The target is a prophage protein, and the binder is a nanobody, numbered sequentially along its chain.

Target sequence: MYVKGKTVVNQLNFLASEKVTSFTQTVDNTNYNVQTDDLGHKIIPAGTIYPTNDAKAIGVTYNEVDVTNGKQPVAVIQEGWVLGQRLPVAPSADAIKAMTAIHFKDIDALTAAQDGQV

Starting nanobody: QVQLQESGGGLVQAGGSLRLSCAASGNISSNYWAGWYRQAPGKERELVAGINSNGRTSYADSVKGRFTISRDNAKNTVYLQMNSLKPEDTAVYYCAVLNFSTSRPGYANLYWGQGTQVTVSS

The predicted pose of the binder on its target:
Amino acid sequence: MYVKGKTVVNQLNFLASEKVTSFTQTVDNTNYNVQTDDLGHKIIPAGTIYPTNDAKAIGVTYNEVDVTNGKQPVAVIQEGWVLGQRLPVAPSADAIKAMTAIHFKDIDALTAAQDGQV
Amino acid sequence: QVQLQESGGGLVQAGGSLRLSCAASGNISSNYWAGWYRQAPGKERELVAGINSNGRTSYADSVKGRFTISRDNAKNTVYLQMNSLKPEDTAVYYCAVLNFSTSRPGYANLYWGQGTQVTVSS
């Protein structure tokens, strides 16, 4: 599935609390955040904003998933406390707004960077 | 770790019914999502139905009202009741389990069955 050791996202350093609510969704190798590992596997890292990093965002992926062979289930966090600056791709302002039950503990830093003002 | 055994596939006439079973054995937590994917020749694998540990279900539009997913937590078994079958339901059906770790928050393991053929003749 994935190369051992490269997925030390098992520490989930982007979770500010272990209390999360998730629902399972499907992803595949067309996802915007697919990474290719040393063995040629197509990996979507944990912490990926799902399904896209924009106003359509519904949550943040809980686990890494190997999509080399097509569609796979992935748990998507839809409620929980998150450090947005620790995600593999920083959340956009539209994604933050859309994910109303995701609470960014670092929201002041995220908002300031995105707005260029506050 | 976790082994998944599908059963219940076979040949059936259009309009008929089949019940697929997916028995999970091994080191499985009580907190898992299970679902059924299918893959027809020349097509991409697609999610058919899924069920969370709390019993919440989801279905592909093409099977809503005809298929029902359920689970028996005591047996760690997931069922797909397929009614009003159509020739376009012909596919290999795969059970999938996403097993969430109780000791390592943020970890989940994905397991796949080997698949069971469903063939719906007209």

Every structure and binding effect described here comes from computation rather than measurement.

The first mutant, W33L in CDR1, is predicted to boost binding. The tryptophan lies against target T24 and P73, whereas the leucine meets S22, F23 and A75. The nanobody repositions, with its L47 reaching target T24, its N52 hydrogen bonding to the S22 backbone and its R56 forming a salt bridge with E79, although contacts with target Q72 are lost. The smaller side chain probably lets it settle along the target's S22–T24 strand. This mutant becomes the baseline.

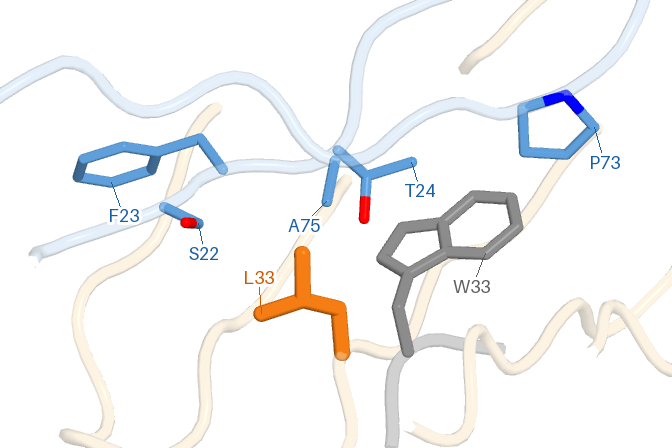
W33L, with the old side chain in gray, the new one in orange and target S22, F23, T24, P73 and A75 in blue. Here and below, any dashes link polar atoms that lie close in one sampled model; the discussion ignores those that don't recur across predictions.

Y107E, in CDR3, leaves computed binding about level. The tyrosine rests on target Q11 and E64, while the glutamate only grazes Y62, and binder G106 loses its backbone hydrogen bond to E64. The contacts do not explain why these losses cost so little. The baseline stands.

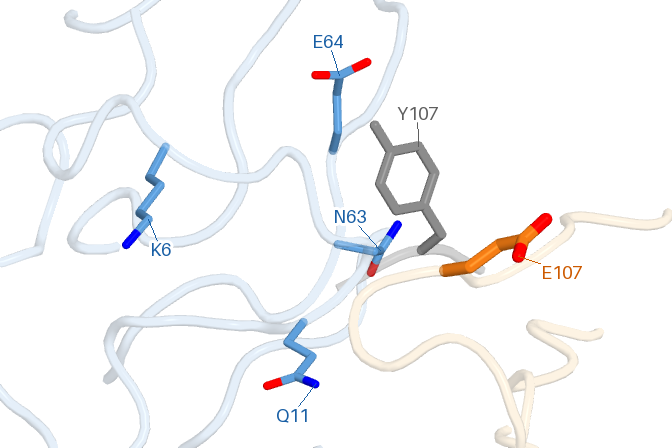
Y107E near target K6, Q11, N63 and E64.

A96W, at the base of CDR3, is predicted to be harmless but no improvement, and is not kept. Alanine hardly reaches target P73, and tryptophan covers both P73 and T24. That gain may be offset farther along the loop, where binder P105 leaves target L12 and binder Y107 leaves E64.

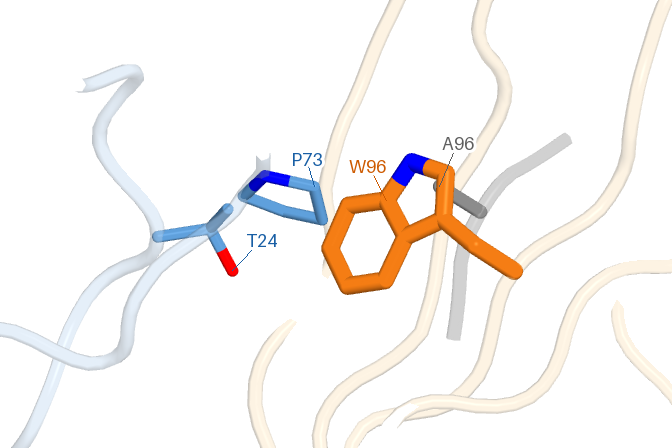
A96W beside target T24 and P73.

The calculation favors L98I, also in CDR3. Both isomers touch target P73, V74 and A75, so the contacts that change are elsewhere. Binder Y37 trades packing on target P73 for T26, binder L110 reaches V65, and binder W112 regains a hydrogen bond to Q72. Branching closer to the backbone may seat the neighboring residues better on this hydrophobic strand. The baseline is now W33L+L98I.

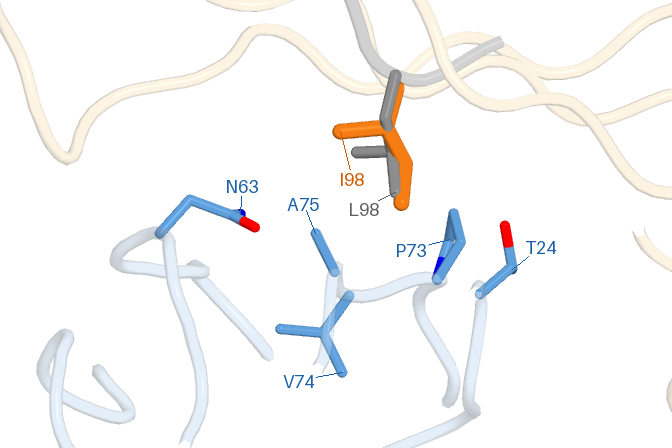
L98I with target T24, N63, P73, V74 and A75.

On this baseline, A96W is strongly disfavored by the calculation. Tryptophan again reaches target T24 and P73, but now the nanobody moves. Its Y37 slides from target T26 toward K71 and Q72, its L33 loses F23, and its L47 loses T24. A bulky ring tolerated alongside binder L98 apparently fits poorly with I98, so a substitution's effect depends on its background. Alanine stays.

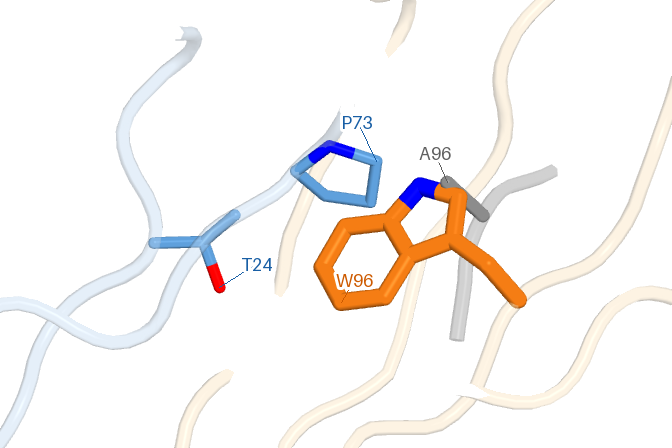
A96W in the I98 background, with target T24 and P73.

With R56E, in CDR2, computed binding goes down sharply. Arginine lies along target T21 and F23 and pairs with E79. Glutamate keeps none of this and only brushes target I107 in an altered binding position, where binder Y37 and L47 also lose packing. Replacing a salt bridge with like charges is the likely cause, and arginine is retained.

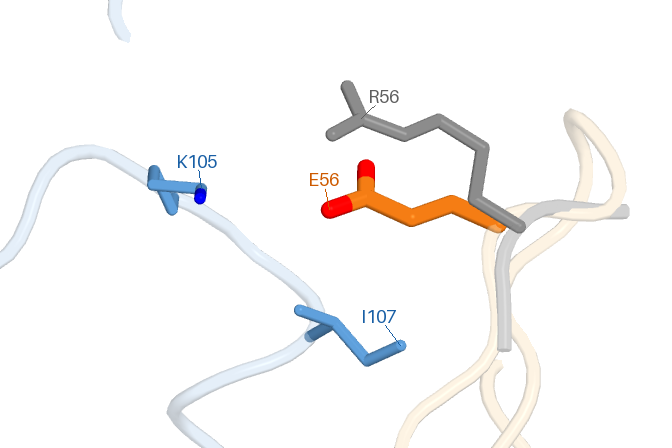
R56E near target K105 and I107, with the old binder superimposed on the new pose.

P105T, in CDR3, makes little difference to predicted binding. Proline contacts target L12, and threonine instead contacts N13, L15 and Y62. Binder Y37 regains target P73 while binder R56 slips off T21. The exchange seems roughly even, and the baseline keeps its proline.

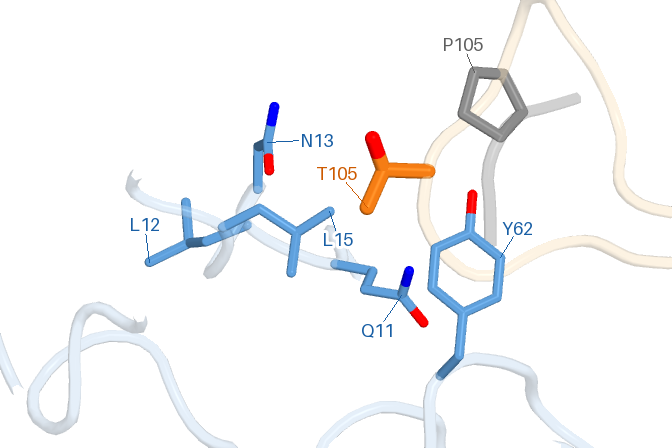
P105T among target Q11, L12, N13, L15 and Y62.

Y107E, applied to W33L+L98I, is predicted to diminish binding greatly. Here the tyrosine hydrogen bonds to the target G5 backbone as well as touching Q11 and E64. Glutamate again makes only a glancing contact with Y62, and the backbone bond from binder G106 to target E64 disappears. A negative charge near E64 may be unwelcome, but the earlier baseline tolerated it, so the difference may lie in the tyrosine now having more to lose. It stays.

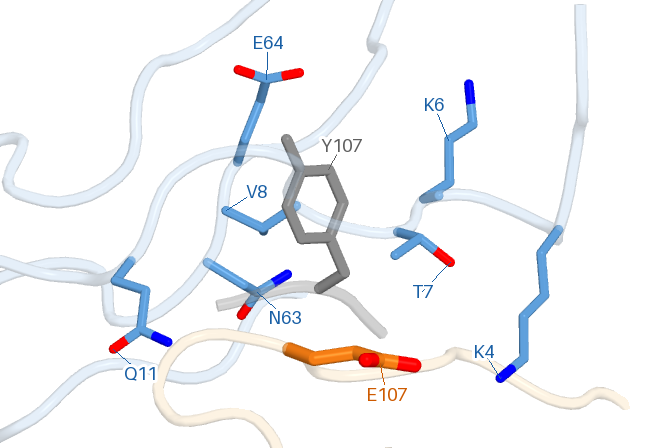
Y107E with target K4, K6, Q11, N63 and E64.

The CDR3 substitution G106N is predicted to be harmful. Glycine makes a backbone-to-backbone hydrogen bond with target E64. Asparagine gives this up, bonding instead to the target L12 backbone and, through its own backbone, to Y62, while touching F14. Binder P105 and L110 lose contacts, and binder E44 comes near the like-charged target D28. The new polar bonds apparently do not cover these costs, so the mutant is dropped.

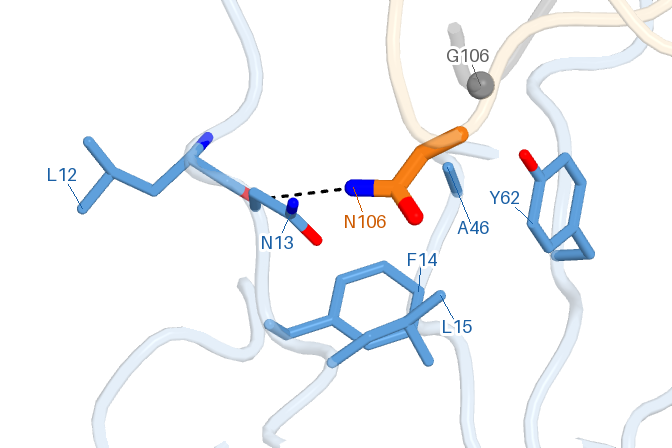
G106N beside target L12, N13, F14, L15, A46 and Y62.

For L110V, late in CDR3, computed binding is essentially unchanged. Leucine spans target V65, Q72 and P73, while the shorter valine keeps only P73, and binder W112 loses its hydrogen bond to Q72. This suggests that the extra reach matters little. The baseline is unaltered.

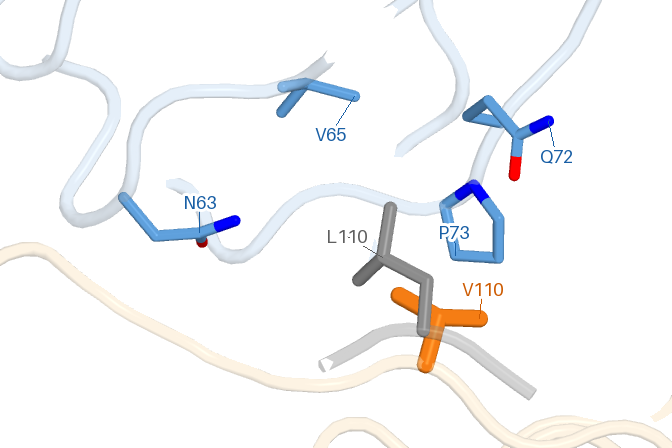
L110V with target N63, V65, Q72 and P73.

Y107A is disfavored by the calculation and is set aside. Alanine makes no lasting contact with the target, forfeiting the tyrosine's hydrogen bond to G5 and its packing against Q11 and E64. Since alanine adds no charge, the tyrosine itself appears to contribute in this background. The larger penalty for glutamate on the same baseline may reflect charge on top of that loss.

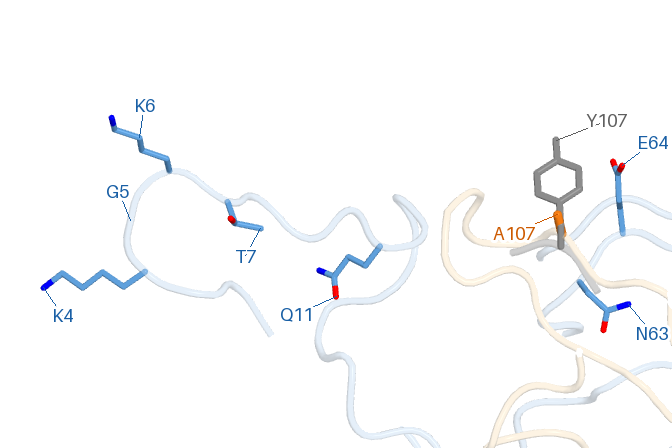
Y107A near target G5, K6, Q11, N63 and E64.

Computed binding also goes down with G106Q. Glutamine touches only target L12 and lacks glycine's backbone bond to E64. Binder A34 gains a backbone hydrogen bond to target T24, and binder A96 meets P73, but these seem not to compensate. Like asparagine, this amide is not carried forward.

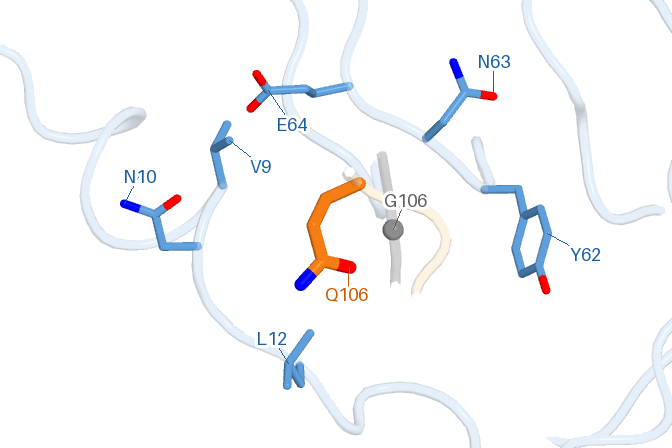
G106Q with target N10, L12, Y62, N63 and E64.

G106F is predicted to be helpful. The ring nestles among target Q11, N13, F14, L15, A46 and Y62, while its backbone keeps glycine's hydrogen bond to E64 and adds one to Y62. Binder Y37 and A96 gain target P73, although binder P105 loses L12 and binder L110 loses V65. Phenylalanine probably succeeds where the amides fail because it fills a largely hydrophobic pocket without sacrificing the E64 bond. The baseline becomes W33L+L98I+G106F.

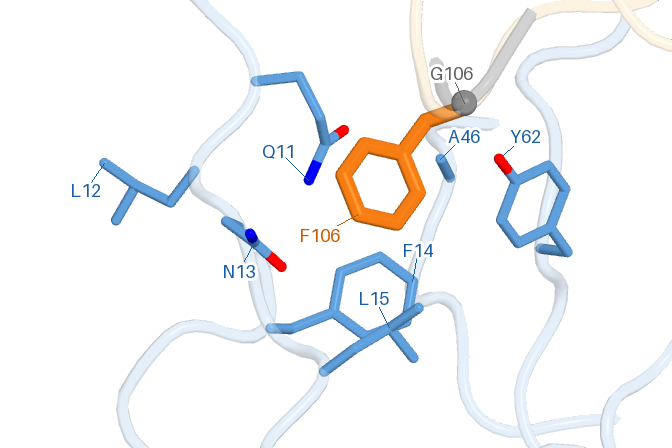
G106F among target Q11, N13, F14, L15, A46 and Y62.

A96R is predicted to be very harmful. Alanine now sits against target P73, and with arginine no reliable complex is modelled, so there are no new contacts to interpret. A long, charged side chain plausibly has no room here, consistent with the tryptophan result once binder I98 is present. Alanine remains.

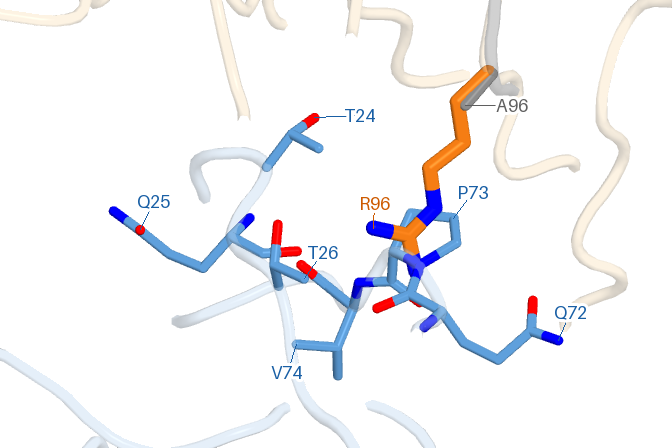
A96R superimposed on the earlier design's pose, near target T24, Q25, T26, Q72, P73 and V74.

The calculation is indifferent to S58T, in CDR2. Serine scarcely reaches target F23, and threonine, with its extra methyl group, makes fuller contact. The added surface is apparently too small to matter, and the substitution is not adopted.

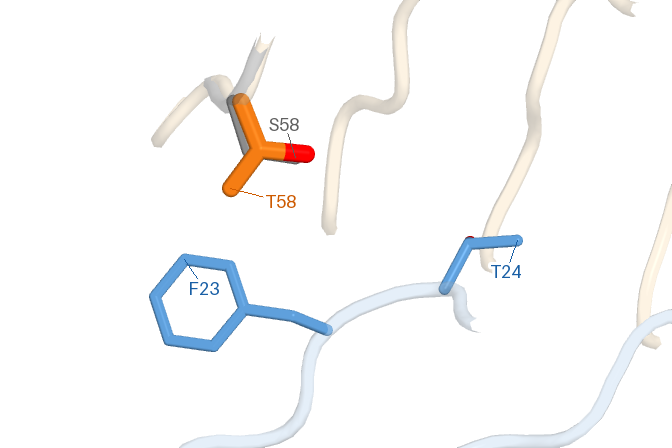
S58T beside target F23 and T24.

With A108Q, in CDR3, computed binding falls steeply. Alanine lies against target N63, and the glutamine mutant yields no trustworthy binding arrangement. The loop may run too close to the target for a longer side chain, though no modelled contacts confirm this. The baseline holds.

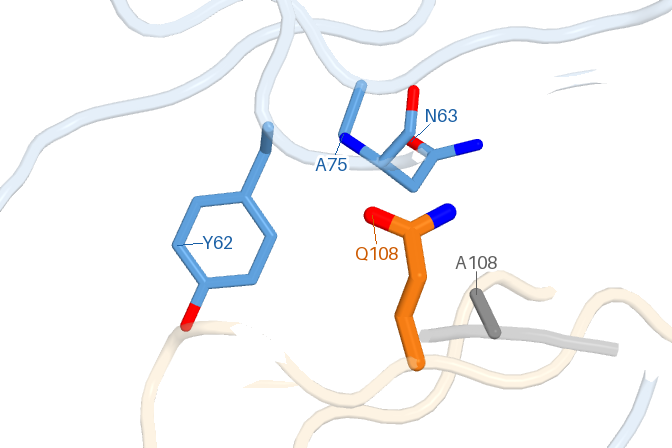
A108Q with target Y62, N63 and A75.

P105F is heavily disfavored by the calculation. Proline now only skims target Y62, and phenylalanine contacts N13. Elsewhere, binder Y37 loses its hydrogen bond to the target Q25 backbone, binder A96 leaves P73, and binder Y107 leaves E64. Threonine was tolerated on an earlier baseline, so bulk next to binder F106 is a likelier problem than the loss of proline itself. The mutant is discarded.

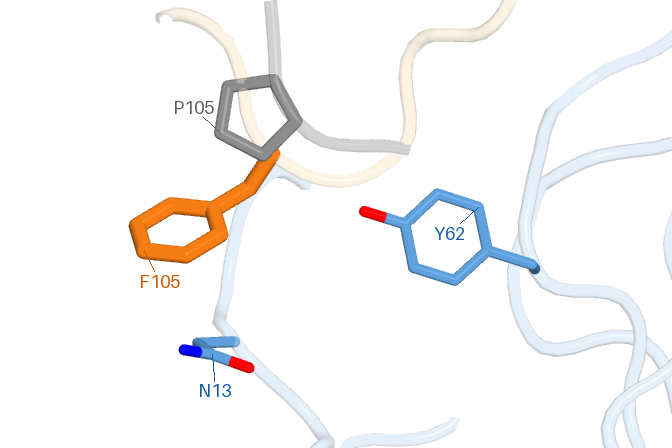
P105F beside target N13 and Y62.

F106V is predicted to diminish binding severely. Phenylalanine fills the pocket around target F14, L15, A46 and Y62, whereas valine leaves the complex without a dependable model. Hydrophobicity alone seems insufficient. Valine is probably too short to fill the pocket, and its branching may strain a backbone that suits both glycine and phenylalanine. Phenylalanine stays.

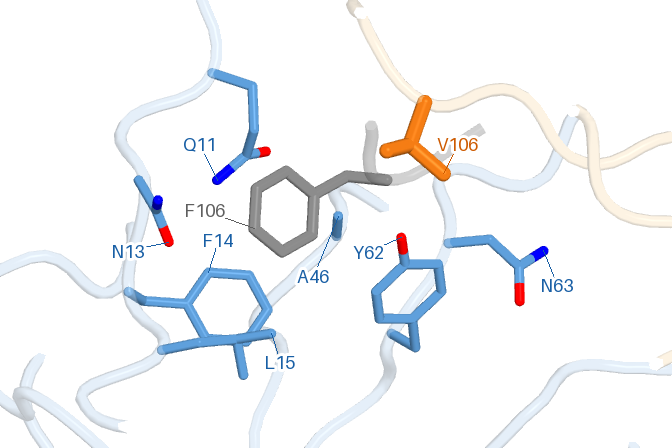
F106V superimposed on the earlier design's pose, with target Q11, N13, F14, L15, A46 and Y62.

The best design overall is W33L+L98I+G106F, with a confidently modelled interface and far better predicted binding than the starting nanobody.

Final nanobody: QVQLQESGGGLVQAGGSLRLSCAASGNISSNYLAGWYRQAPGKERELVAGINSNGRTSYADSVKGRFTISRDNAKNTVYLQMNSLKPEDTAVYYCAVINFSTSRPFYANLYWGQGTQVTVSS

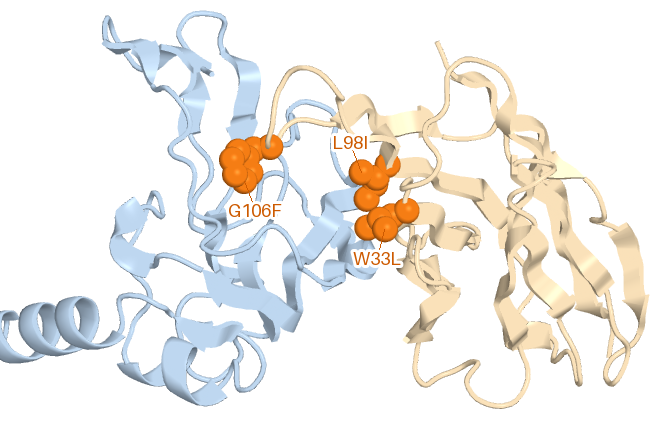
The final complex, with the target in pale blue, the binder in pale orange and the side chains that differ from the start as orange spheres.

Against this target, the predictions favor well-fitted aliphatic side chains on its strands: leucine at binder position 33 against target S22, F23 and A75, and isoleucine at 98 against P73, V74 and A75. At binder 106 they favor phenylalanine in the pocket around target F14, L15, A46 and Y62, with backbone hydrogen bonds to Y62 and E64. They also favor keeping binder R56, positively charged opposite target E79, and binder Y107 against E64. Binder Y37, F100 and W112 add further aromatic contacts in the model, though they are never varied.

The predictions favor keeping alanine at binder 96 and 108, and allow modest changes at 58, 105 and 110. In the improved designs they argue against acids at 56 or 107, alanine at 107, amides or valine at 106, and large side chains at 96, 105 or 108.